# Lecture Notes: A Nanobody against an RRM Domain-Containing Protein

The target is an RRM domain-containing protein from Bilateria.

Target sequence: MDPVNMWKTSSSTTTTTTTCNENGSLQDKATSSSSDSQINCSSSTPPGPDSNKLKAILERTNYPHQVTAGQRKYGGPPADCPDTTPEIGSEIFVGRIPKDVYEDELIPLFEKIGKLWDLRLMIDPLSSQSRGYAFITYCNKEDAQKAVQEVS

Starting nanobody, numbered sequentially along the chain: QVQLVESGGGLVQAGGSLRLSCAASGRSISGYDMGWFRQAQGKEREFVATIDSGDGRTYYTNSVKGRFTISRDDATNTVYLQMNSLKPEDTAIYYCAAILYVIPGGQEPTFIAAYWGQGTQVTVSS

Modelled complex:
């Protein structure tokens, strides 16, 4: 049995994580349309990236950032090469991401490998909770190949 | 920011046992799949064992099956590797890692380490 092949077949984990933090004690009226999440937990962190870390990333890179009903998107295209279209094979799939990990943590990890064209973290449109997988496209196909080398 | 610190390495005679610990700090690792890897002098780093988040399913490279046991304690943010029946071939620096799975363009799945520890030396004599 090849250990690498077993990794792919274990994708059906149904782990539910509830997190709380000290900020949740104050009222959060602006999200009252989703108020069920605030009532559940006195110390939970709202779903989402660390806003300060993400802001620092966006100020550094000037990449566009958009949150829609089903994804959190960074780049696509990059600010400094807006007319580029990545080659086929420049995209990687990232799975089994912890549900409390967002693009603020993912962007620095994958940037070390090569210049990102975009990163799309998939989220549940109702709860905004991460679905635990993302698609990352590199500007260069070769960097997508580097990203799949083990032990970086 | 996650930091991983391994401990429990040392010198041991063949046939002996060691228990490695990997203490995590900075954030909870309960959502991460975790693994142990090793690197012998002059060789590439190789997979030893992993343990999934949630269901705790474990996987081992063939050369350690039946001798090594990976475990995790999410309440203490710690991962362990119990190493029994040690052989000189097990001599290496052992690294703990938090893992993400990657599939390039629909090709063979693999993984990367989101975080690495600094390693702990295990030396098996005779």
């Amino acid at each position: 049995m090849d250990p690498v092949n077993m990794w792919k077949t274990s994708s059906s984990t149904t782990t539910t994580t509830t997190t709380c933090n000290e900020n949740g004690s104050l009222q959060d009226k602006a999200t009252s349309s989703s108020s069920d999440s605030q009532i559940n937990c006195s110390s939970s962190t709202p779903p989402g990236p660390d806003s300060n870390k993400l802001k620092a990333i966006l100020e550094r890179t000037n990449y566009p950032h958009q949150v829609t009903a089903g994804q959190r998107k960074y780049g696509g295209p990059p600010a400094d090469c807006p007319d580029t279209t990545p080659e086929i094979g420049s995209e990687i799939f990232v799975g089994r991401i912890p549900k409390d990990v967002y693009e603020d943590e993912l962007i620095p990890l994958f940037e070390k490998i090569g210049k990102l064209w975009d990163l799309r973290l998939m989220i549940d449109p109702l709860s905004s909770q991460s679905r635990g997988y993302a698609f990352i496209t590199y500007c260069n196909k070769e960097d997508a190949q580097k990203a799949v080398q083990e032990v970086s | 920011q996650v930091q991983l610190v391994e401990s429990g390495g040392g010198l041991v005679q063949a046939g002996g046992s060691l228990r490695l610990s990997c203490a995590a700090s900075g954030r909870s690792i309960s959502g991460y799949d975790m693994g142990w890897f090793r690197q012998a002098q002059g060789k590439e780093r190789e997979f030893v064992a992993t343990i999934d988040s949630g269901d705790g399913r474990t996987y081992y490279t063939n050369s350690v099956k039946g001798r090594f046991t990976i475990s995790r304690d999410d309440a203490t943010n710690t991962v362990y590797l119990q190493m029994n029946s040690l052989k000189p071939e097990d001599t290496a620096i052992y690294y703990c890692a938090a893992i993400l799975y990657v599939i390039p363009g629909g090709q063979e799945p693999t993984f990367i380490a989101a975080y690495w520890g600094q390693g702990t030396q295990v030396t098996v004599s005779s």

Every structure and every verdict on binding below was computed by structure prediction; none was measured at the bench.

## Y59L/I99Y

The predicted effect of Y59L/I99Y on binding was strongly unfavorable, so the starting design remained the baseline. In it, the binder's Tyr59, in CDR2, had no lasting contact with the target, while Ile99, in CDR3, packed against the target's Trp7. The mutant's complex was not predicted confidently, so its new contacts cannot be read. Tyrosine is bulkier and more polar than isoleucine, which may have suited the spot beside Trp7 poorly, but the pair was never separated.

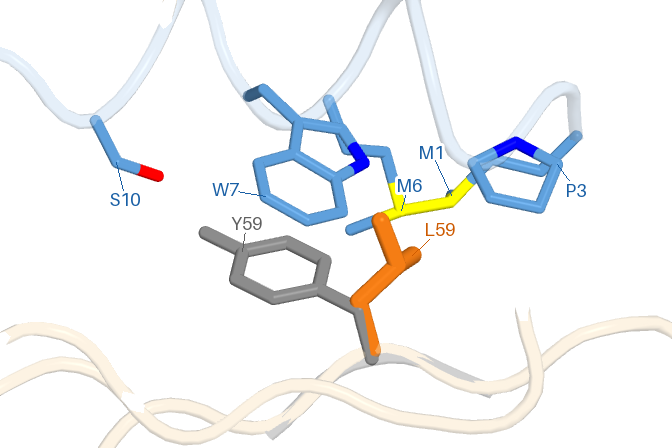
Close-up of Y59L, laid onto the earlier design's pose, with the old side chain gray, the new one orange and target residues Met1, Pro3, Met6, Trp7 and Ser10 blue. Only one of the repeated predictions is pictured each time, with dashes for its possible hydrogen bonds; a bond that most other predictions lack is treated as absent in the text.

## Y32L/I99V/Y101H

Given Y32L/I99V/Y101H, the model expected binding to be greatly diminished, and the baseline was unchanged. The binder's Tyr32, in CDR1, had packed on the target's Pro98 and Val101 and hydrogen-bonded to Glu105. Ile99 had packed on Trp7, and Tyr101, in CDR3, had lain against Gly95 and Arg96 while its backbone hydrogen-bonded to Gly95. No reliable pose emerged for the mutant. Leucine cannot make tyrosine's side-chain hydrogen bond, which may have contributed, though three mutations arrived together.

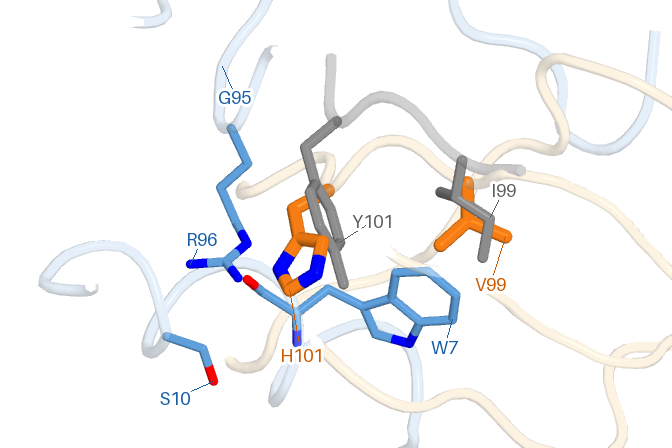
Close-up of Y101H and I99V, laid onto the earlier design's pose, with target residues Trp7, Ser10, Gly95 and Arg96.

## Y101L/Q107R

Y101L/Q107R left the nanobody a stronger binder by prediction, and this mutant became the baseline. Leu101 kept the backbone hydrogen bond to the target's Gly95 and the packing on Gly95 and Arg96, and it added contact with Trp7. Arg107, replacing a CDR3 glutamine that had touched nothing steadily, came only loosely near Gln145. The pose shifted: the binder's Asp33 now packed on Arg96 as well as pairing with its charge, while Tyr32 lost Val101 and its hydrogen bond to Glu105. A plausible reason for the gain is leucine's greasy contact with Trp7, but Q107R was not tested apart.

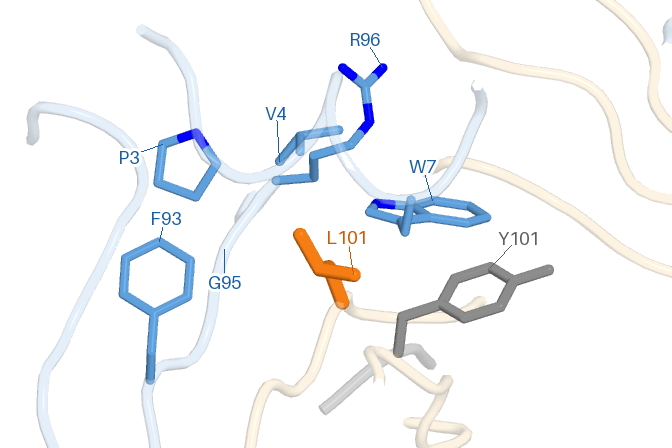
Close-up of Y101L, with target residues Pro3, Val4, Trp7, Phe93, Gly95 and Arg96.

## P109Y/I112L

The predicted effect of P109Y/I112L was strongly unfavorable, and the baseline stood. The binder's Pro109, in CDR3, had sat at the edge of the target's Trp7; Tyr109 held no steady contact. Ile112, also in CDR3, had packed on Phe110, Ile113 and Glu150, and Leu112 kept all but Ile113. The pose moved too. These losses look small beside so large a predicted drop, so the contacts do not fully explain it.

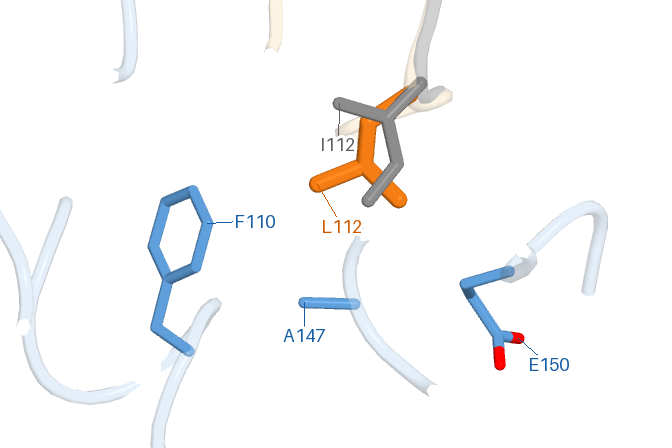
Close-up of I112L, with the old binder laid onto the new pose and target residues Phe110, Ala147 and Glu150.

## Y59W/A113D

Given Y59W/A113D, binding was expected to be greatly diminished, and the baseline held. Tyr59 had only skimmed the target's Lys8. The binder's Ala113, in CDR3, had lain close to Leu109, Glu150 and Val151 without packing firmly. The mutant gave no trustworthy pose. Aspartate would bring a negative charge near the target's Glu150 and two oily residues, a likely source of trouble, although Y59W cannot be cleared.

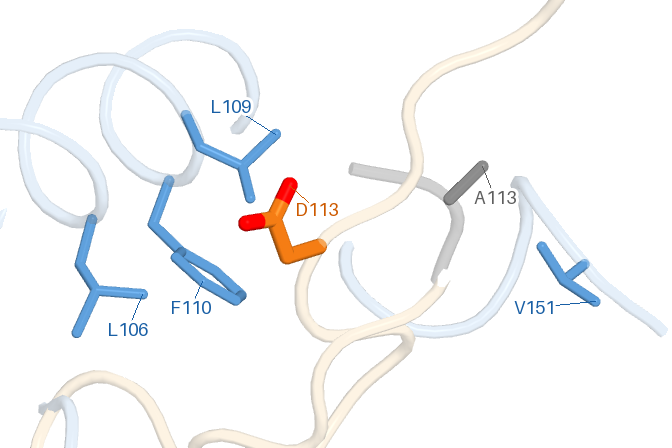
Close-up of A113D, laid onto the earlier design's pose, with target residues Leu106, Leu109, Phe110 and Val151.

## I112F

I112F left the nanobody a stronger binder in the model's estimate, and it was carried forward as the baseline. Phe112 kept isoleucine's contacts with the target's Phe110, Ile113 and Glu150 and reached Leu109 as well. As the pose shifted, Tyr32 regained Val101 and its hydrogen bond to Glu105, and the binder's framework Phe47 packed on Pro3. This mutation stood alone, so the predicted gain belongs to it; the larger aromatic ring probably filled the oily patch better.

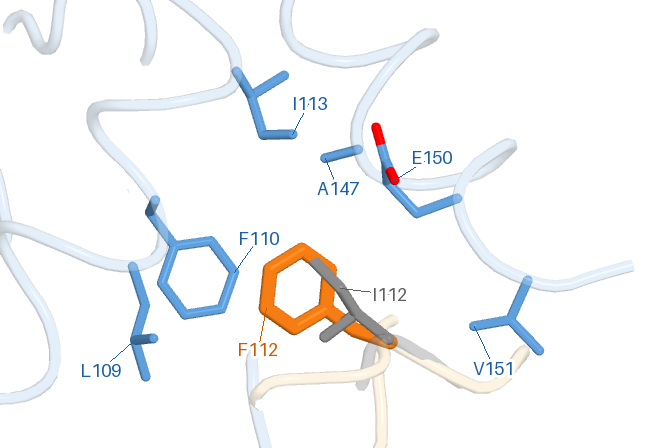
Close-up of I112F, with target residues Leu109, Phe110, Ile113, Ala147, Glu150 and Val151.

## E108Y/F111I

The predicted effect of E108Y/F111I was strongly unfavorable, and the baseline stayed put. The binder's Glu108 had made no steady contact, whereas its CDR3 neighbor Phe111 had packed on the target's Pro3, Trp7 and Val151. The mutant's placement was too uncertain to interpret. Isoleucine lacks the flat ring that phenylalanine offered Trp7, which may matter here, but E108Y came with it.

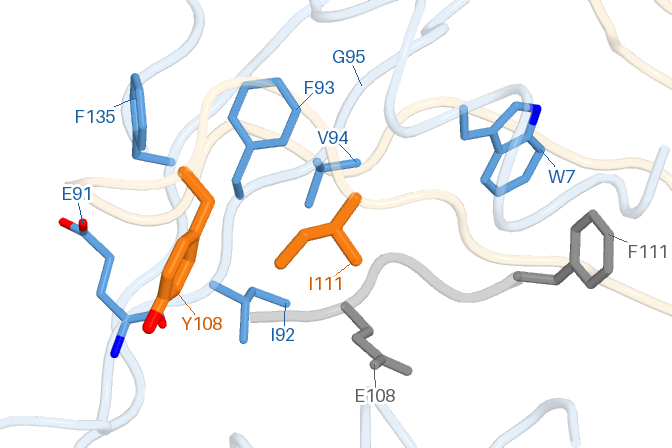
Close-up of F111I and E108Y, laid onto the earlier design's pose, with target residues Trp7, Glu91, Ile92, Phe93, Val94, Gly95 and Phe135.

## Y32F/L100F/I103A

Given Y32F/L100F/I103A, the model expected binding to be essentially unaltered, and the baseline was kept. Phe32 still packed on the target's Pro98 but lost Val101 and the hydrogen bond to Glu105. In CDR3, Leu100 had packed on Val94, Ile97 and Phe110; Phe100 held these and added Pro98, Leu106 and Leu109. Ala103 retained both the backbone hydrogen bond to Phe93 and the packing there. Elsewhere, Gly105 lost its backbone hydrogen bond to Glu91. The wider greasy contact of Phe100 may have offset the lost polar ones.

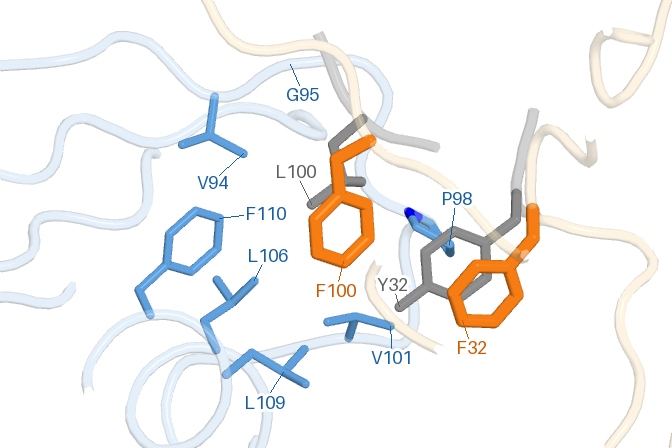
Close-up of L100F and Y32F, with target residues Val94, Gly95, Pro98, Val101, Leu106, Leu109 and Phe110.

## Y32H/L100N

Y32H/L100N left the nanobody a far weaker binder by prediction, and the baseline did not change. The residues replaced were Tyr32, which packed on the target's Pro98 and Val101 and hydrogen-bonded to Glu105, and Leu100, which sat among Val94, Ile97 and Phe110. No dependable pose resulted. Placing polar asparagine among those oily side chains is a likely cost, though the histidine may share the blame.

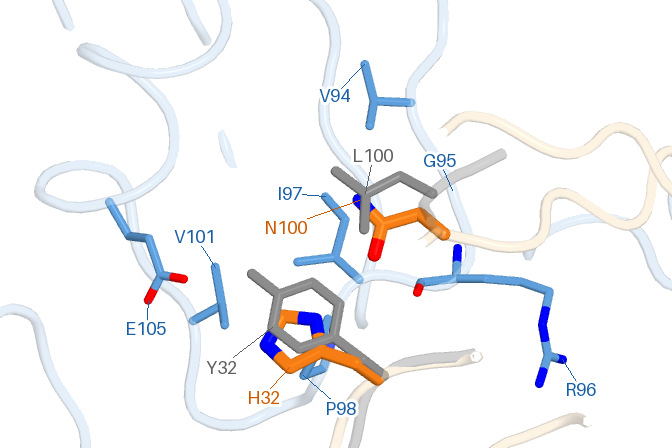
Close-up of L100N and Y32H, laid onto the earlier design's pose, with target residues Val94, Gly95, Arg96, Ile97, Pro98, Val101 and Glu105.

## R27N/D33G

The predicted effect of R27N/D33G was strongly unfavorable, and the baseline remained. Both positions lie in CDR1. Arg27 had formed salt bridges with the target's Asp100 and Glu105, and Asp33 had formed one with Arg96 while packing against it. The mutant could not be placed confidently. Neither asparagine nor glycine carries a charge, so losing these opposite-charge pairs probably hurt, in a proportion the pair cannot reveal.

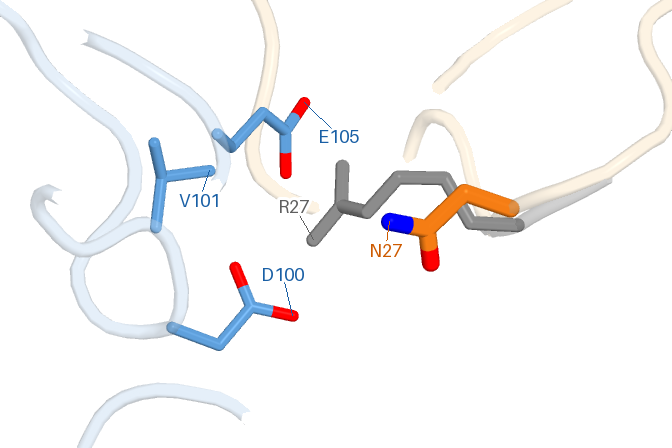
Close-up of R27N, laid onto the earlier design's pose, with target residues Asp100, Val101 and Glu105.

## Y32L/D33I/F112V

Given Y32L/D33I/F112V, binding was expected to be greatly diminished, and the baseline persisted. Three anchors changed at once: Tyr32 at the target's Pro98, Val101 and Glu105; Asp33 at Arg96; and Phe112 at Leu109, Phe110, Ile113 and Glu150. The resulting pose was not credible enough to read. Isoleucine cannot pair with Arg96's charge, and that may be part of the loss, but nothing here separates the three.

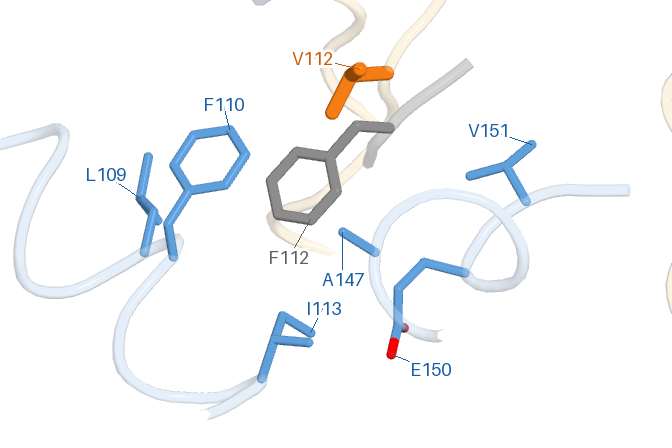
Close-up of F112V, laid onto the earlier design's pose, with target residues Leu109, Phe110, Ile113, Ala147, Glu150 and Val151.

## I103A/P104L/G105R

I103A/P104L/G105R left the nanobody a stronger binder by prediction, and the triple mutant became the baseline. All three lie in CDR3. Ala103 kept its backbone hydrogen bond to the target's Phe93 but lost the packing. Pro104 had touched only Val148; Leu104 also covered Ala144 and Gln145. Arg105 gave up glycine's backbone hydrogen bond to Glu91 and packed on Trp7 instead. Leu101 lost Trp7 as the pose shifted. Leucine's broader greasy contact may have helped, but the three were not tested singly.

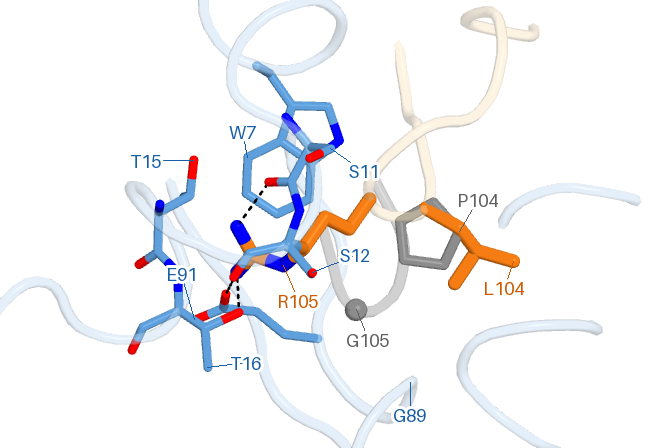
Close-up of P104L and G105R, with target residues Trp7, Ser11, Ser12, Thr15, Thr16, Gly89 and Glu91.

## F112E

The predicted effect of F112E was strongly unfavorable, and the baseline was retained. Phe112 had packed on the target's Leu109, Phe110, Ile113 and Glu150. Glu112 packed on Val148 instead, and its side chain hydrogen-bonded to the backbone of Glu150. Phe111 also lost Val151. With a single mutation, the predicted loss can be assigned to this position: a negative charge probably fits badly in an oily patch that also holds the acidic Glu150.

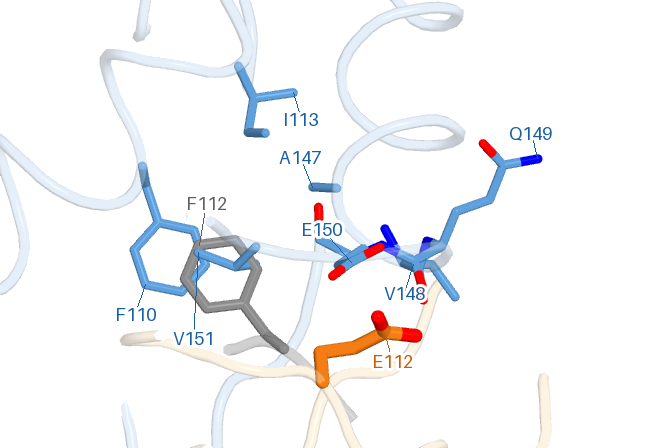
Close-up of F112E, with target residues Phe110, Ile113, Ala147, Val148, Gln149, Glu150 and Val151.

## R105K/A114R

Given R105K/A114R, the model expected binding to be diminished, plainly though not drastically, and the baseline stayed. Lys105 lost the target's Trp7 and found no steady partner. In CDR3, Ala114 had packed on Leu109; Arg114 kept that, added Val101 and formed a salt bridge with Glu105. Yet Tyr32's hydrogen bond moved from Glu105 to Asp100, Phe111 lost Val151 and Phe112 lost Glu150. The bulky arginine may have disturbed its neighbors by more than its salt bridge repaid.

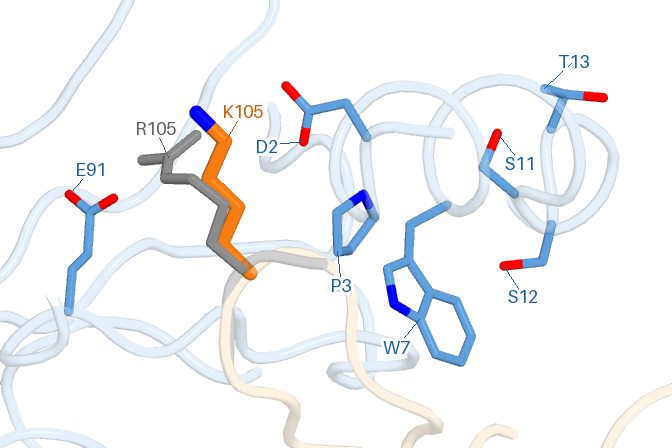
Close-up of R105K, with target residues Asp2, Pro3, Trp7, Ser11, Ser12, Thr13 and Glu91.

## P109R

P109R left the nanobody about as good a binder by prediction, and the baseline was not replaced. Pro109 had packed on the target's Val4; Arg109 kept this and added Trp7 and Phe93. Meanwhile, Leu101 lost its packing on Gly95. The extra contact of the long side chain may simply have been balanced by that loss.

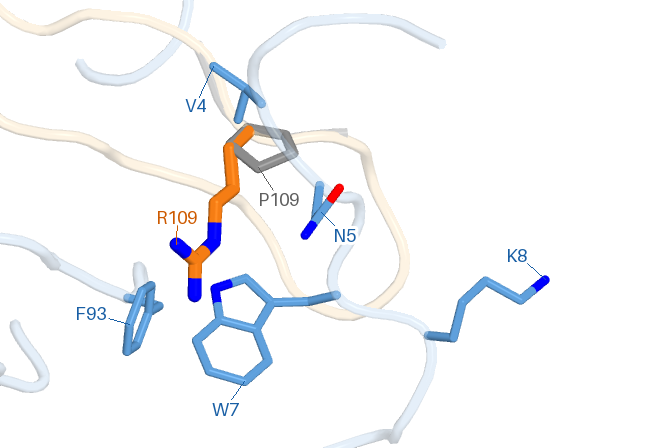
Close-up of P109R, with target residues Val4, Asn5, Trp7, Lys8 and Phe93.

## A103L

The predicted effect of A103L was neutral, and the baseline was left as it was. Leu103 kept the backbone hydrogen bond to the target's Phe93 and added side-chain packing there. The shifted pose brought a salt bridge between the binder's Asp52 and Arg96, but Leu104 lost Ala144 and Phe112 lost Glu150. The backbone contact, common to both versions, probably matters more here than side-chain size.

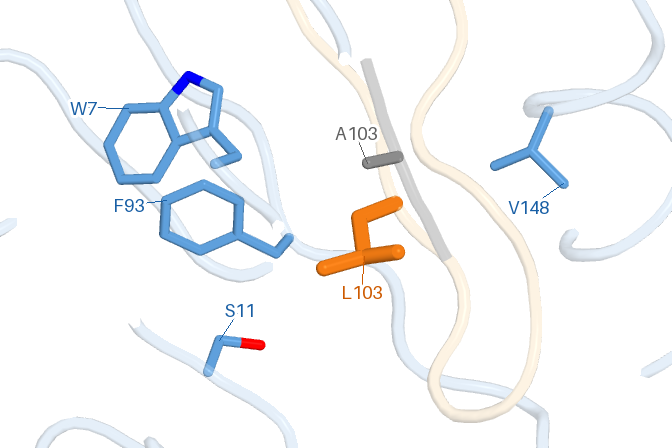
Close-up of A103L, with target residues Trp7, Ser11, Phe93 and Val148.

## R27E/G31M

Given R27E/G31M, binding was expected to be greatly diminished, and the baseline endured. Arg27 had bridged the target's Asp100 and Glu105; Glu27 made no steady contact. Met31, replacing a CDR1 glycine that had only approached Pro98, packed on Asp100. Glutamate has the same charge as both acidic partners, so repulsion is a likely factor, although G31M was not isolated.

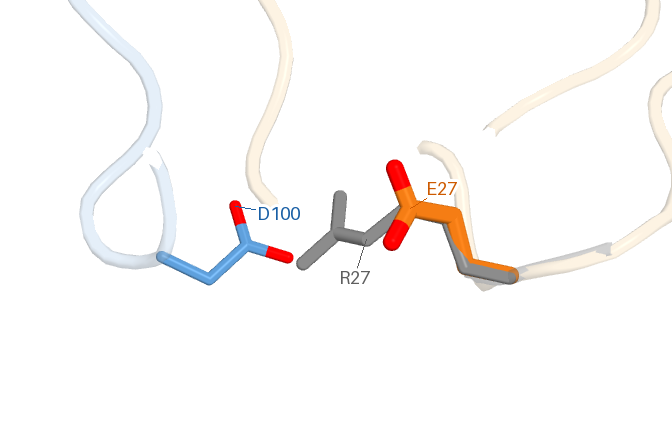
Close-up of R27E, with the old binder laid onto the new pose and target residue Asp100.

## R105K/F111Y

R105K/F111Y left the nanobody an equally good binder, as far as the model could tell, and the baseline stood. Lys105 exchanged the target's Trp7 for Asn21. Phe111 had packed on Val151, while Tyr111 only grazed Gln149 and Glu150. Phe112 lost Glu150 as the pose shifted. Tyrosine keeps an aromatic ring, which may be why the change was tolerated, though the contacts do not show it directly.

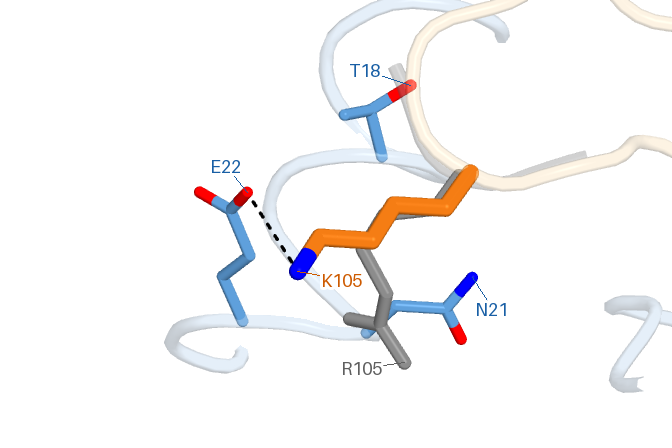
Close-up of R105K, with the old binder laid onto the new pose and target residues Thr18, Asn21 and Glu22.

The overall best was therefore the I103A/P104L/G105R mutant, which also carried Y101L, Q107R and I112F. It was predicted to bind far better than the starting design.

Final design: QVQLVESGGGLVQAGGSLRLSCAASGRSISGYDMGWFRQAQGKEREFVATIDSGDGRTYYTNSVKGRFTISRDDATNTVYLQMNSLKPEDTAIYYCAAILLVALRGREPTFFAAYWGQGTQVTVSS

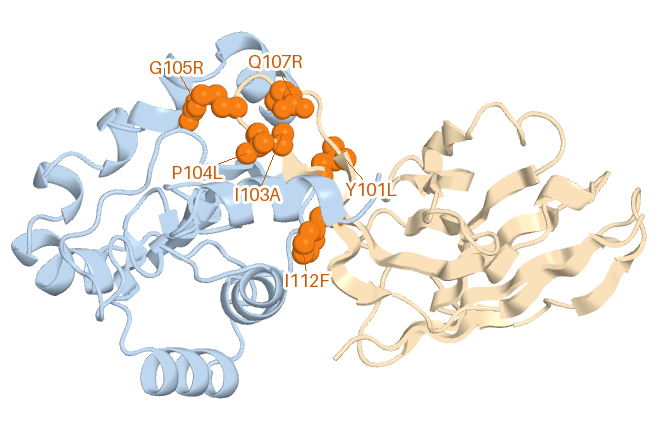
The whole final complex, with the target pale blue, the binder pale orange and the side chains that differ from the start shown as orange spheres.

## What this target wants from a binder

The clearest lesson concerns position 112, which faced the target's Leu109, Phe110, Ile113 and Glu150. The predictions favored a large aromatic side chain there: phenylalanine beat isoleucine, and glutamate was strongly disfavored, each in a single mutation. Leucine and valine appeared only in combinations that fared badly.

CDR1 supplied matching charge. The models favored keeping a positive Arg27 for Asp100 and Glu105 and a negative Asp33 for Arg96. Neutral or reversed replacements went with large predicted losses, always alongside other mutations. Tyr32 added greasy contact and a hydrogen bond. Phenylalanine there was tolerated within a neutral trio, while leucine and histidine appeared only in failing sets.

Along CDR3, position 100 called for a greasy side chain among Val94, Ile97 and Phe110: leucine served, phenylalanine was tolerated in company, and asparagine is best avoided. Leucine at 101 and 104 belonged to improved combinations, so both are sensible but unproven individually. At 103, alanine and leucine were predicted equivalent, with the backbone hydrogen bond to Phe93 preserved. An aromatic residue at 111 looks prudent, since tyrosine was tolerated in a pair and isoleucine was not.

Other positions call for caution. Proline and arginine performed alike at 109. Lysine at 105 was neutral in one pair and worse in another, so arginine's value there is unsettled. Small alanines at 113 and 114 seem safer than charged replacements, again from paired evidence. Changes at 59 and 99 occurred only in sets with large predicted losses, and Tyr59's sparse contacts do not explain why. Overall, the predictions favored greasy, well-filled contacts in CDR3 framed by opposite charges from CDR1, and disfavored placing acid beside the target's own acidic residues.